The target is bifunctional allantoicase/(S)-ureidoglycine aminohydrolase, possibly a single domain of it.

Target sequence: MSDATYYAPQGGLPPQTDLLTDRAIVTEAYTVIPRGVMSDIVTSVLPEWTNTRSWIINRPVAGGATTFAQLIVEVGPGGGADRPEPQPEVEGFVFVTQGTLTVTVGGERHVLTEGGFAYAPAGTDWSATNDGDANAVFVWIRKRYEPIAGHTPKPVAGNEKDIEPSAMPGTDGRWRTTRMLDPTDLAYDMHCNVVTFEPGASIPFAETHVMEHGLYMLEGKAVYHLNGDWVEVQAGDYLSLRAFCPQACYAGGPSNFRYLLYKDVNRQIAL

Starting nanobody, numbered sequentially along the chain: EVQLVESGGGVVQPGGSLRLSCVASRITYSLEFMAWYRQTPGNQRDWLATIIADRFKFYADSVKGRFTVSRDNAKNTVYLQMNSLRPEDTALYYCRDKFRGYWGQGTLVTVSS

In silico complex, binder last:
């Protein structure tokens, strides 16, 4: 039986000619971008990338509404970038959802398949190429790195499928987290996780966090309670939460509900 | 303290129907995230259906197509409509507030052949 299968539509994201069947929800506390709405997003041409399309699903705006950018990136065969990140103060995290992407970071070459990830510290040279003969799709998270004295991040790479998930305290093991960056290491200015809920599992009460969140739905479906609103999500949808947005969820589908989670870290901020 | 109260249980022949109701003891209590379970003697409670608001509905495979969960906003009541009942549906039926964790007292359904 095949292990986790992420949302990976044939030929990448839907073409612009498909009718929109959903609408985005944008509020002061959260944003939902349904996968169907992404079919009308005019893709960006990334200046350092060849044979590549991208969808910017989250970005900083004037006034500091969010602090990170998140993209879906589709790289055709032979495409990629030798220096994908032009800003030396920006750290990067990539997570492959479809196909194979070769990533070199800090001089080490990694062939990333589905669930493969890599973290590039700010100022670290890295490159990405699609050496295969089919499209590769990955999530790219970009964030300005805030240095903290005495702590220097190192490149990280691996596959989420090789990491033993940990059960959330007080649950029946039906809510689990796979942590791709060490959450106890102060050197990392982001958490990047795959969160898994078994069918019928829920967060049993609304909770809030000091951290903003970016959730890209990999598998299954759920209903979230966000700031008083009930919102249905499914694989391919994106959910962004501002700090202190109250949240709860229920994994209502017949299969596991899984998502890629970015959250900022609650480090001492510079004044 | 809030109590959830189920009603509508009883004895019915195979192939018959019953509608269970769930209300809260306080009129202002929100029934937004509710589920139905059943329990036979010596076994754990089995999840049957979940309703969130009056929109999102989920069913266990064992009851899909036969049971329907619904909500009447005017009466602040959650229902479980059970059709095509079978002897194996005999159980004590509970509603639960999934958001707050409260359980009802249960209502007995007996399907006698």
């Amino acid at each position: 039986m095949s292990d986790a299968t992420y949302y990976a539509p044939q030929g990448g994201l839907p073409p612009q000619t498909d009718l929109l069947t959903d609408r985005a929800i944008v509020t002061e506390a959260y944003t939902v971008i349904p996968r169907g709405v992404m079919s009308d997003i005019v893709t960006s041409v990334l200046p350092e990338w060849t044979n590549t399309r991208s969808w910017i699903i989250n970005r900083p705006v004037a006034g500091g509404a969010t602090t990170f950018a998140q993209l879906i990136v589709e790289v055709g065969p032979g495409g990629g970038a030798d220096r994908p990140e032009p800003q030396p103060e920006v750290e990067g995290f990539v997570f492959v959802t479809q196909g194979t992407l070769t990533v070199t970071v800090g001089g080490e070459r990694h062939v990333l398949t589905e669930g493969g990830f890599a973290y590039a510290p700010a100022g670290t040279d890295w490159s990405a190429t699609n050496d295969g003969d089919a499209n590769a799709v990955f999530v790219w998270i970009r964030k300005r790195y805030e240095p903290i004295a005495g702590h220097t991040p190192k490149p990280v790479a691996g596959n989420e499928k090789d990491i033993e998930p940990s059960a959330m305290p007080g649950t029946d093991g039906r809510w689990r987290t796979t942590r791709m960056l060490d959450p106890t290491d102060l050197a990392y200015d982001m958490h990047c996780n795959v969160v898994t809920f078994e069918p019928g599992a829920s967060i049993p009460f609304a909770e809030t966090h000091v951290m903003e969140h970016g959730l890209y739905m990999l598998e299954g479906k759920a209903v979230y309670h966000l700031n008083g609103d009930w919102v249905e999500v499914q694989a391919g949808d994106y959910l962004s939460l501002r700090a202190f947005c109250p949240q709860a969820c229920y994994a209502g589908g017949p299969s596991n509900f899984r998502y890629l989670l970015y959250k900022d870290v609650n480090r001492q901020i510079a004044l | 303290e809030v109590q959830l109260v189920e009603s509508g249980g009883g004895v019915v022949q195979p192939g018959g129907s019953l509608r269970l109701s769930c209300v809260a003891s306080r009129i202002t209590y929100s029934l937004e995230f509710m589920a139905w379970y059943r329990q036979t003697p010596g076994n754990q409670r089995d999840w049957l259906a979940t309703i969130i608001a009056d929109r999102f509905k989920f069913y266990a495979d064992s009851v899909k197509g036969r049971f329907t969960v619904s909500r009447d906003n005017a009466k602040n009541t959650v229902y479980l409509q059970m059709n095509s009942l079978r002897p194996e549906d005999t159980a004590l039926y509970y509603c639960r507030d999934k958001f707050r964790g409260y359980w009802g007292q249960g209502t007995l359904v007996t399907v006698s052949s």

Every structure and binding outcome here comes from prediction, and nothing was measured.

The first design put isoleucine in place of Arg100, a CDR3 residue of the binder that only grazed the target's Pro204. The modelled interaction got weaker than with the starting baseline, and no reliable pose emerged. So marginal a contact does not explain the loss.

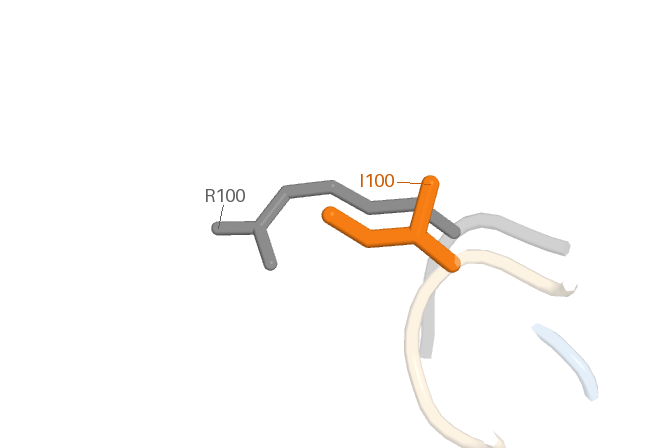
Isoleucine in place of Arg100, with the old side chain gray and the new one orange; target residues, blue in these close-ups, are too distant to appear. Each close-up shows one of several predicted models, with close polar atoms joined by dashes; the text counts only contacts that most of the models share.

In CDR2, the next design had glutamate in place of Arg55, which brushed the target's Trp230. This weakened the modelled interaction and left the binder's placement uncertain. Reversing the charge may have been unfavorable near a surface that includes the target's Glu232, though no contact demonstrated that.

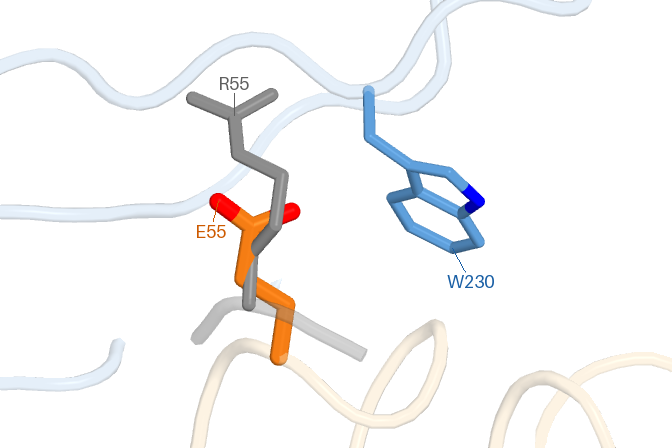
Glutamate in place of Arg55, with the target's Trp230.

Leucine was then tried in place of Phe99, whose ring extended from CDR3 to the target's Phe205, Ala206 and His225. The modelled interaction came out weaker, with no dependable pose. Leucine is also hydrophobic, but its branched shape may have fitted this spot less well.

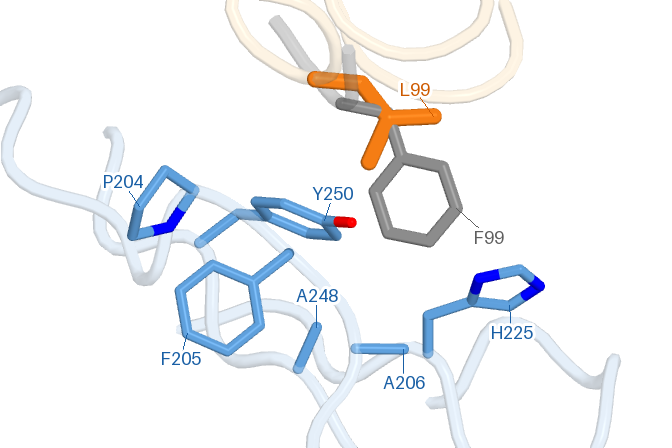
Leucine in place of Phe99, with the target's Pro204, Phe205, Ala206, His225, Ala248 and Tyr250.

Another design put phenylalanine in place of Arg100, the residue at the fringe of the target's Pro204. The modelled interaction stayed about the same, and the baseline was kept. The ring likewise only skimmed Pro204, while the binder's Lys98 lost its packing against the target's Tyr250. A positive charge therefore seemed unnecessary at position 100. Isoleucine may have differed because branching next to the backbone restricts a loop's shape.

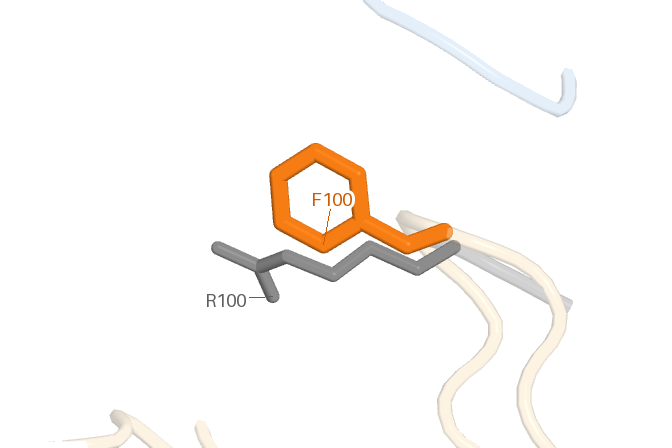
Phenylalanine in place of Arg100, with no target residue near enough to show.

Next came asparagine in place of Phe56, a CDR2 residue lying against Val223, Trp230 and Glu232 on the target's strands. The modelled interaction became much weaker, and the complex could not be placed with confidence. A small polar amide probably could not cover the valine and tryptophan as the broad ring had.

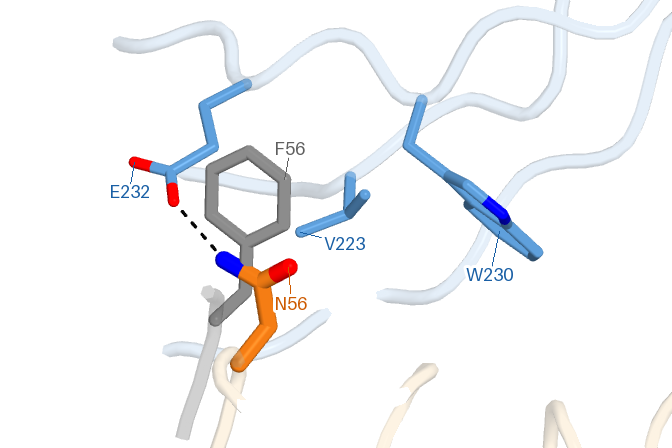
Asparagine in place of Phe56, with the target's Val223, Trp230 and Glu232.

In CDR1, arginine went in place of Phe33, which touched the target's Ser202, Trp230 and Tyr250. The result was a far weaker modelled interaction and no trustworthy pose. A long, charged side chain was probably hard to accommodate beside the target's aromatic rings, where it would have had to give up contact with water.

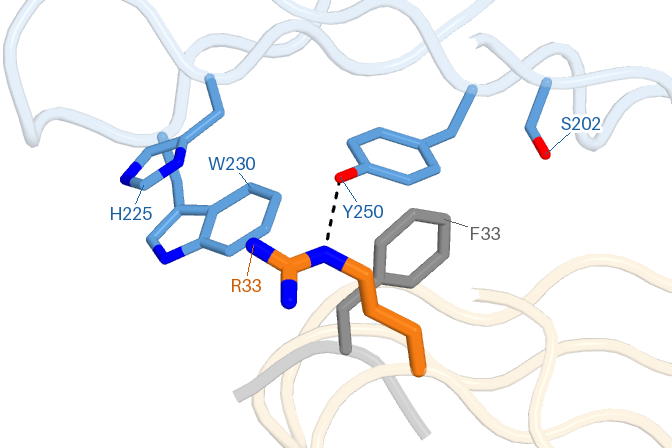
Arginine in place of Phe33, with the target's Ser202, His225, Trp230 and Tyr250.

The following design had isoleucine in place of Phe58, the CDR2 residue resting on the target's Val223, Tyr250 and Gly252. The modelled interaction weakened sharply, and its geometry was unresolved. Hydrophobic character alone was apparently insufficient. Glycine leaves the backbone exposed, and a flat ring can lie against it more closely than a branched chain can.

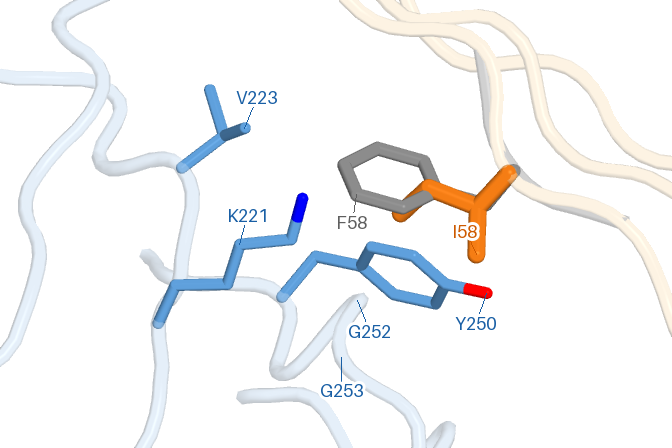
Isoleucine in place of Phe58, overlaid on the earlier pose, with the target's Lys221, Val223, Tyr250, Gly252 and Gly253.

Tryptophan was tried in place of Ile52, which sat in CDR2 among the target's Val223, Trp230 and Tyr250. A much weaker modelled interaction followed, without a convincing pose. Isoleucine probably filled the space between these side chains already, leaving little room for a rigid double ring.

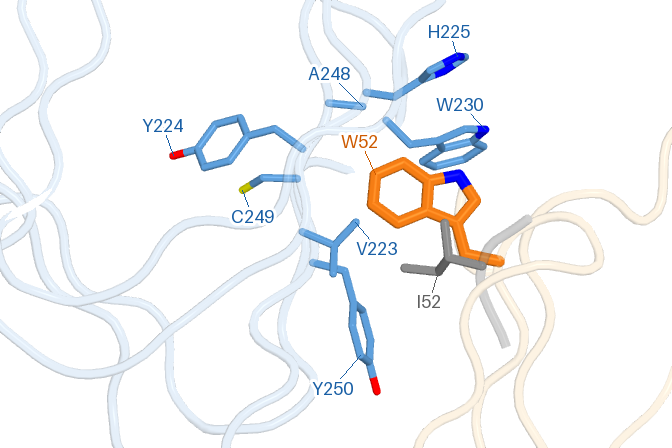
Tryptophan in place of Ile52, with target residues including Val223, His225, Trp230 and Tyr250.

Valine in place of Phe58 again altered the binder's contact with the target's Val223, Tyr250 and Gly252. The modelled interaction was far weaker than the baseline's, and no pose could be trusted. Valine is branched like isoleucine and shorter still, so it presumably could not span this patch either.

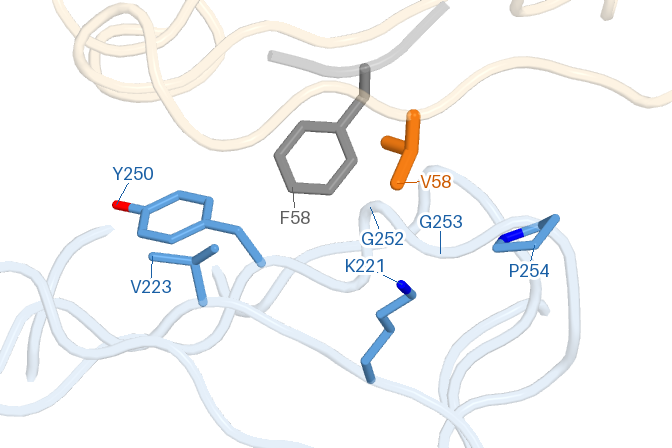
Valine in place of Phe58, with the target's Lys221, Val223, Tyr250, Gly252, Gly253 and Pro254.

Serine was also tested in place of Phe58, at the same patch around the target's Val223, Tyr250 and Gly252. It greatly weakened the modelled interaction and gave no settled arrangement. Neither a small polar group nor a branched hydrocarbon had substituted for phenylalanine, which suggested that the ring's size and flatness mattered.

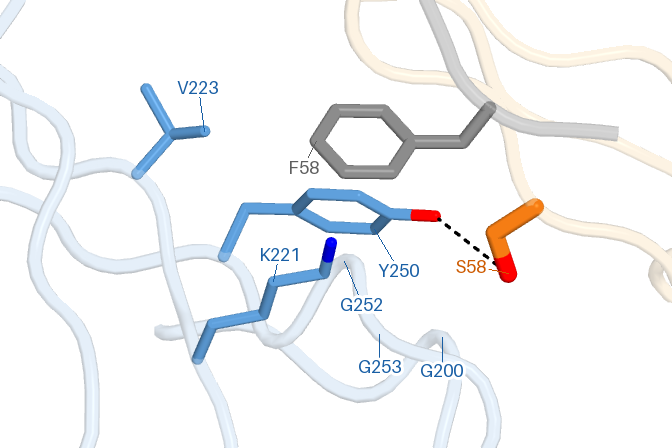
Serine in place of Phe58, with the target's Gly200, Lys221, Val223, Tyr250, Gly252 and Gly253.

Then arginine went in place of Phe56, the ring covering the target's Val223, Trp230 and Glu232. The modelled interaction got much weaker, with the binder's position in doubt. Arginine can in principle pair with glutamate and stack on tryptophan. Taken with asparagine, however, the result implied that nonpolar coverage counted for more here.

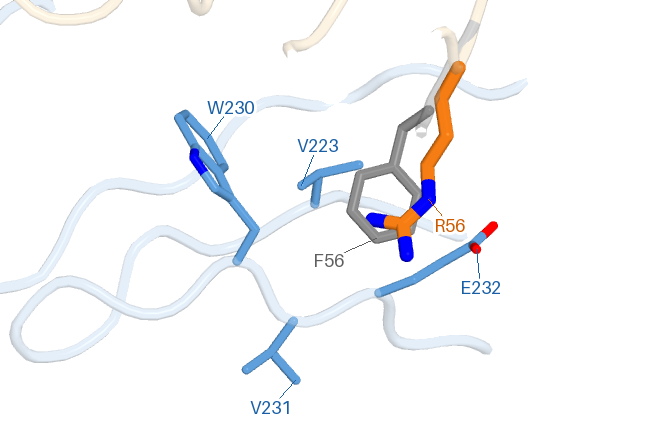
Arginine in place of Phe56, with the target's Val223, Trp230, Val231 and Glu232.

A further CDR2 design put tyrosine in place of Ala53, whose methyl group met the target's Trp230. The modelled interaction was greatly weakened, and no credible pose was found. Alanine likely allowed the loop to sit close to the tryptophan, whereas a bulky ring would have crowded it.

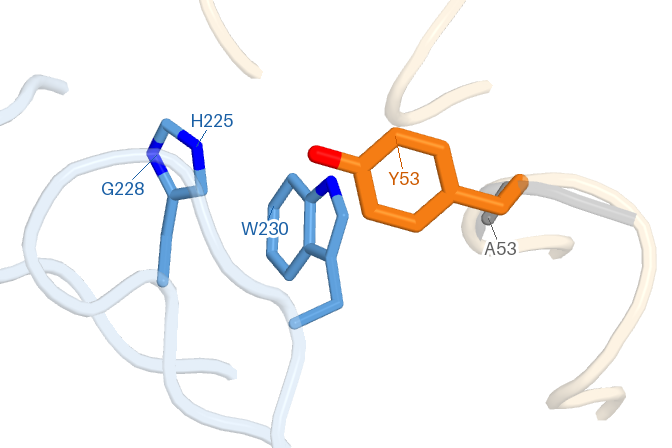
Tyrosine in place of Ala53, overlaid on the earlier pose, with the target's His225, Gly228 and Trp230.

Alanine was next tried in place of Phe33, the CDR1 contact with the target's Ser202, Trp230 and Tyr250. The modelled interaction got stronger, and this design became the baseline. Ala33 touched only Tyr250, and the binder's Thr50 and Phe58 lost their contacts with that tyrosine, including the hydrogen bond from Thr50. The framework joined in, however: the binder's Trp47 met the target's Pro199 and Gly200, and its Asp61 reached the target's Pro254. Removing bulk seemed to let the nanobody settle differently, which also fitted the poor showing of arginine here.

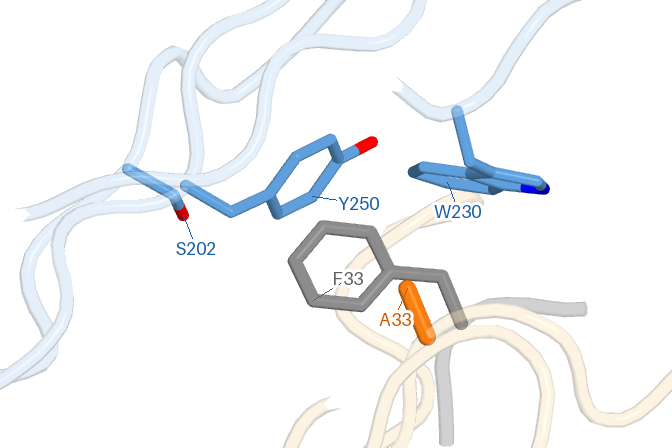
Alanine in place of Phe33, with the target's Ser202, Trp230 and Tyr250.

On the Ala33 baseline, proline went in place of Phe99, which now leaned on the target's His225. The modelled interaction was essentially unchanged, so the change was not carried forward. Pro99 packed against the target's Tyr250, while the binder's Glu32 lost its hydrogen bond to the target's Trp230. Gains and losses may have cancelled, and an aromatic ring was evidently dispensable at position 99 in this setting.

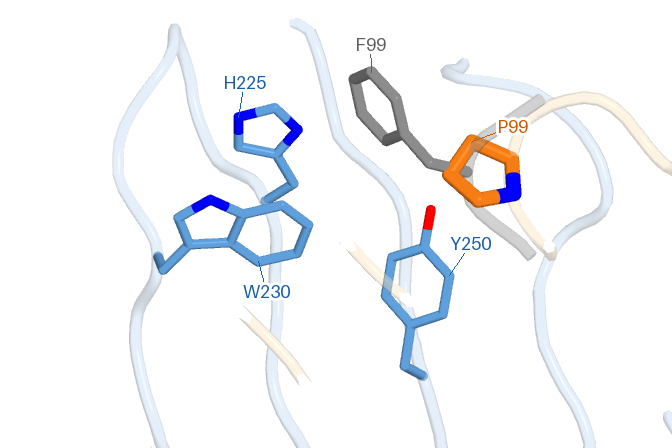
Proline in place of Phe99, with the target's His225, Trp230 and Tyr250.

The next design had isoleucine in place of Lys98, a CDR3 residue that hydrogen-bonded to the backbone of the target's Gly200 and lay against its Tyr250. The modelled interaction grew weaker. Ile98 kept the tyrosine contact but had no polar group for the hydrogen bond. The binder's Tyr37 bonded to Gly200 instead, and its Ala33 came away from Tyr250. A bulky, nonpolar branch may have been a poor match for the polar edge of this target loop.

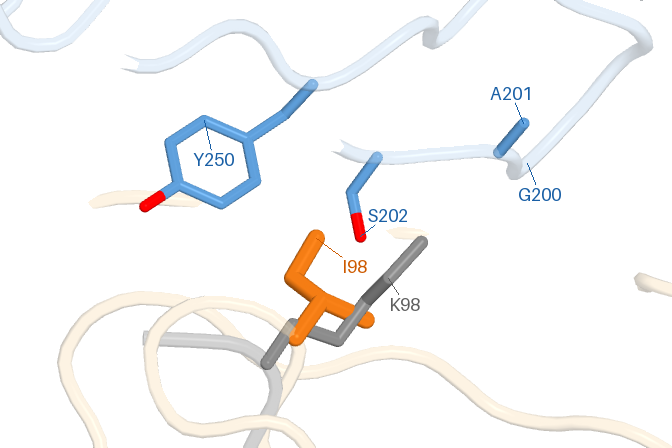
Isoleucine in place of Lys98, with the target's Gly200, Ala201, Ser202 and Tyr250.

Serine in place of Lys98 altered the same contacts with the target's Gly200 and Tyr250. It strengthened the modelled interaction and was carried forward alongside Ala33. Ser98 stayed against Tyr250, and its backbone hydrogen-bonded to the target's Ser202. The binder's Arg96 also bonded to Ser202 and its Tyr37 to the Gly200 backbone, although its Glu32 lost the bond to the target's Trp230. The Tyr37 bond had appeared with isoleucine too, so the likelier advantage was a small polar residue that let CDR3 approach Ser202.

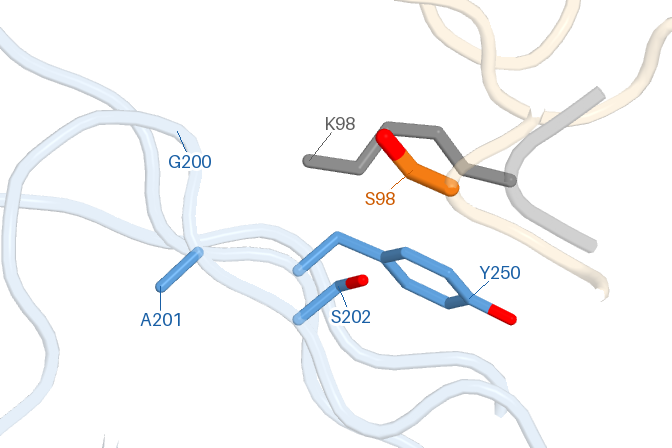
Serine in place of Lys98, with the target's Gly200, Ala201, Ser202 and Tyr250.

With Ala33 and Ser98 in the baseline, proline was again put in place of Phe99, which by then rested on the target's Tyr250. The modelled interaction became stronger, and the change was kept. Pro99 packed against both Ser202 and Tyr250 of the target. Elsewhere, the binder's Glu32 gained contact with Tyr250, its Trp47 with the target's Pro254, and its Phe58 with the target's Gly253. The hydrogen bonds from the binder's Tyr37 and Arg96 disappeared, as did one from its Arg45 backbone to the target's Arg174. Proline had made no difference beside Lys98, so its benefit appeared to depend on serine next door. Its compact ring may have fixed a helpful loop shape, something leucine could not have done.

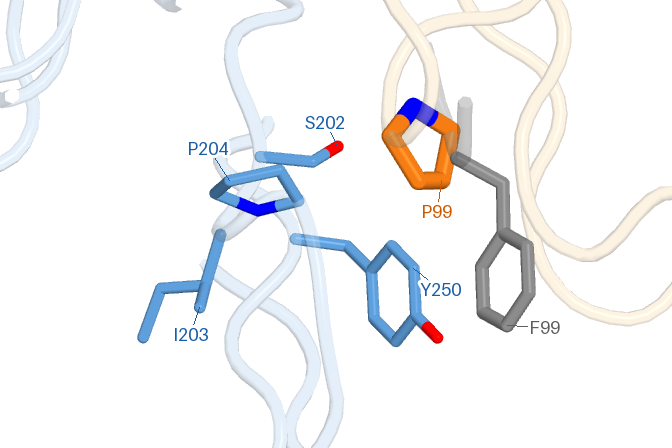
Proline in place of Phe99, with the old binder overlaid on the new pose and the target's Ser202, Ile203, Pro204 and Tyr250.

That design, carrying Ala33, Ser98 and Pro99, was the best overall, with a confidently predicted interface and a modelled interaction far stronger than at the start.

Final nanobody: EVQLVESGGGVVQPGGSLRLSCVASRITYSLEAMAWYRQTPGNQRDWLATIIADRFKFYADSVKGRFTVSRDNAKNTVYLQMNSLRPEDTALYYCRDSPRGYWGQGTLVTVSS

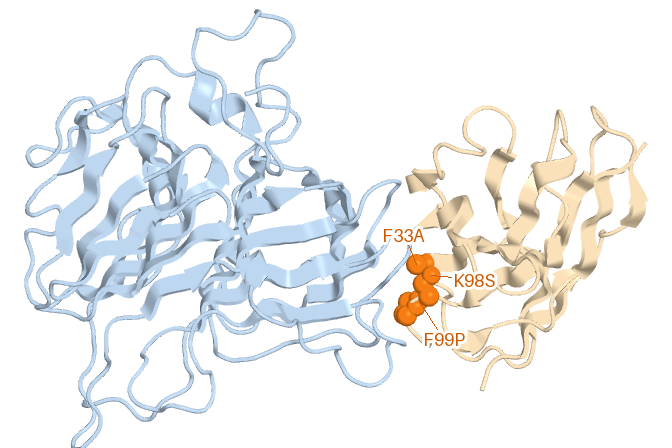
The whole final complex, with the target pale blue, the binder pale orange and the side chains that differ from the start as orange spheres.

The predictions favored a binder that covers the target's Val223, Trp230 and Tyr250 with closely fitted nonpolar side chains. CDR2 carried this core, with phenylalanines at 56 and 58, a medium-sized isoleucine at 52 and a small alanine at 53. Around the target's Tyr250 and its Gly200 to Ser202 loop, compact binder residues did best: alanine at 33, serine at 98 and, together with that serine, proline at 99. In the final model, Ser98 hydrogen-bonded to the Gly200 backbone.

The binder's Glu32, Trp47 and Asp61 extended the packing, and its Arg96 formed a salt bridge with the target's Asp172 while lying near the like-charged Arg174, but none of these positions was varied. The predictions argued against replacing the rings at binder positions 56 and 58 with polar or smaller residues, and against large aromatics at 52 or 53. They also disfavored arginine at 33, glutamate at 55, leucine at 99, and isoleucine at 98 or 100.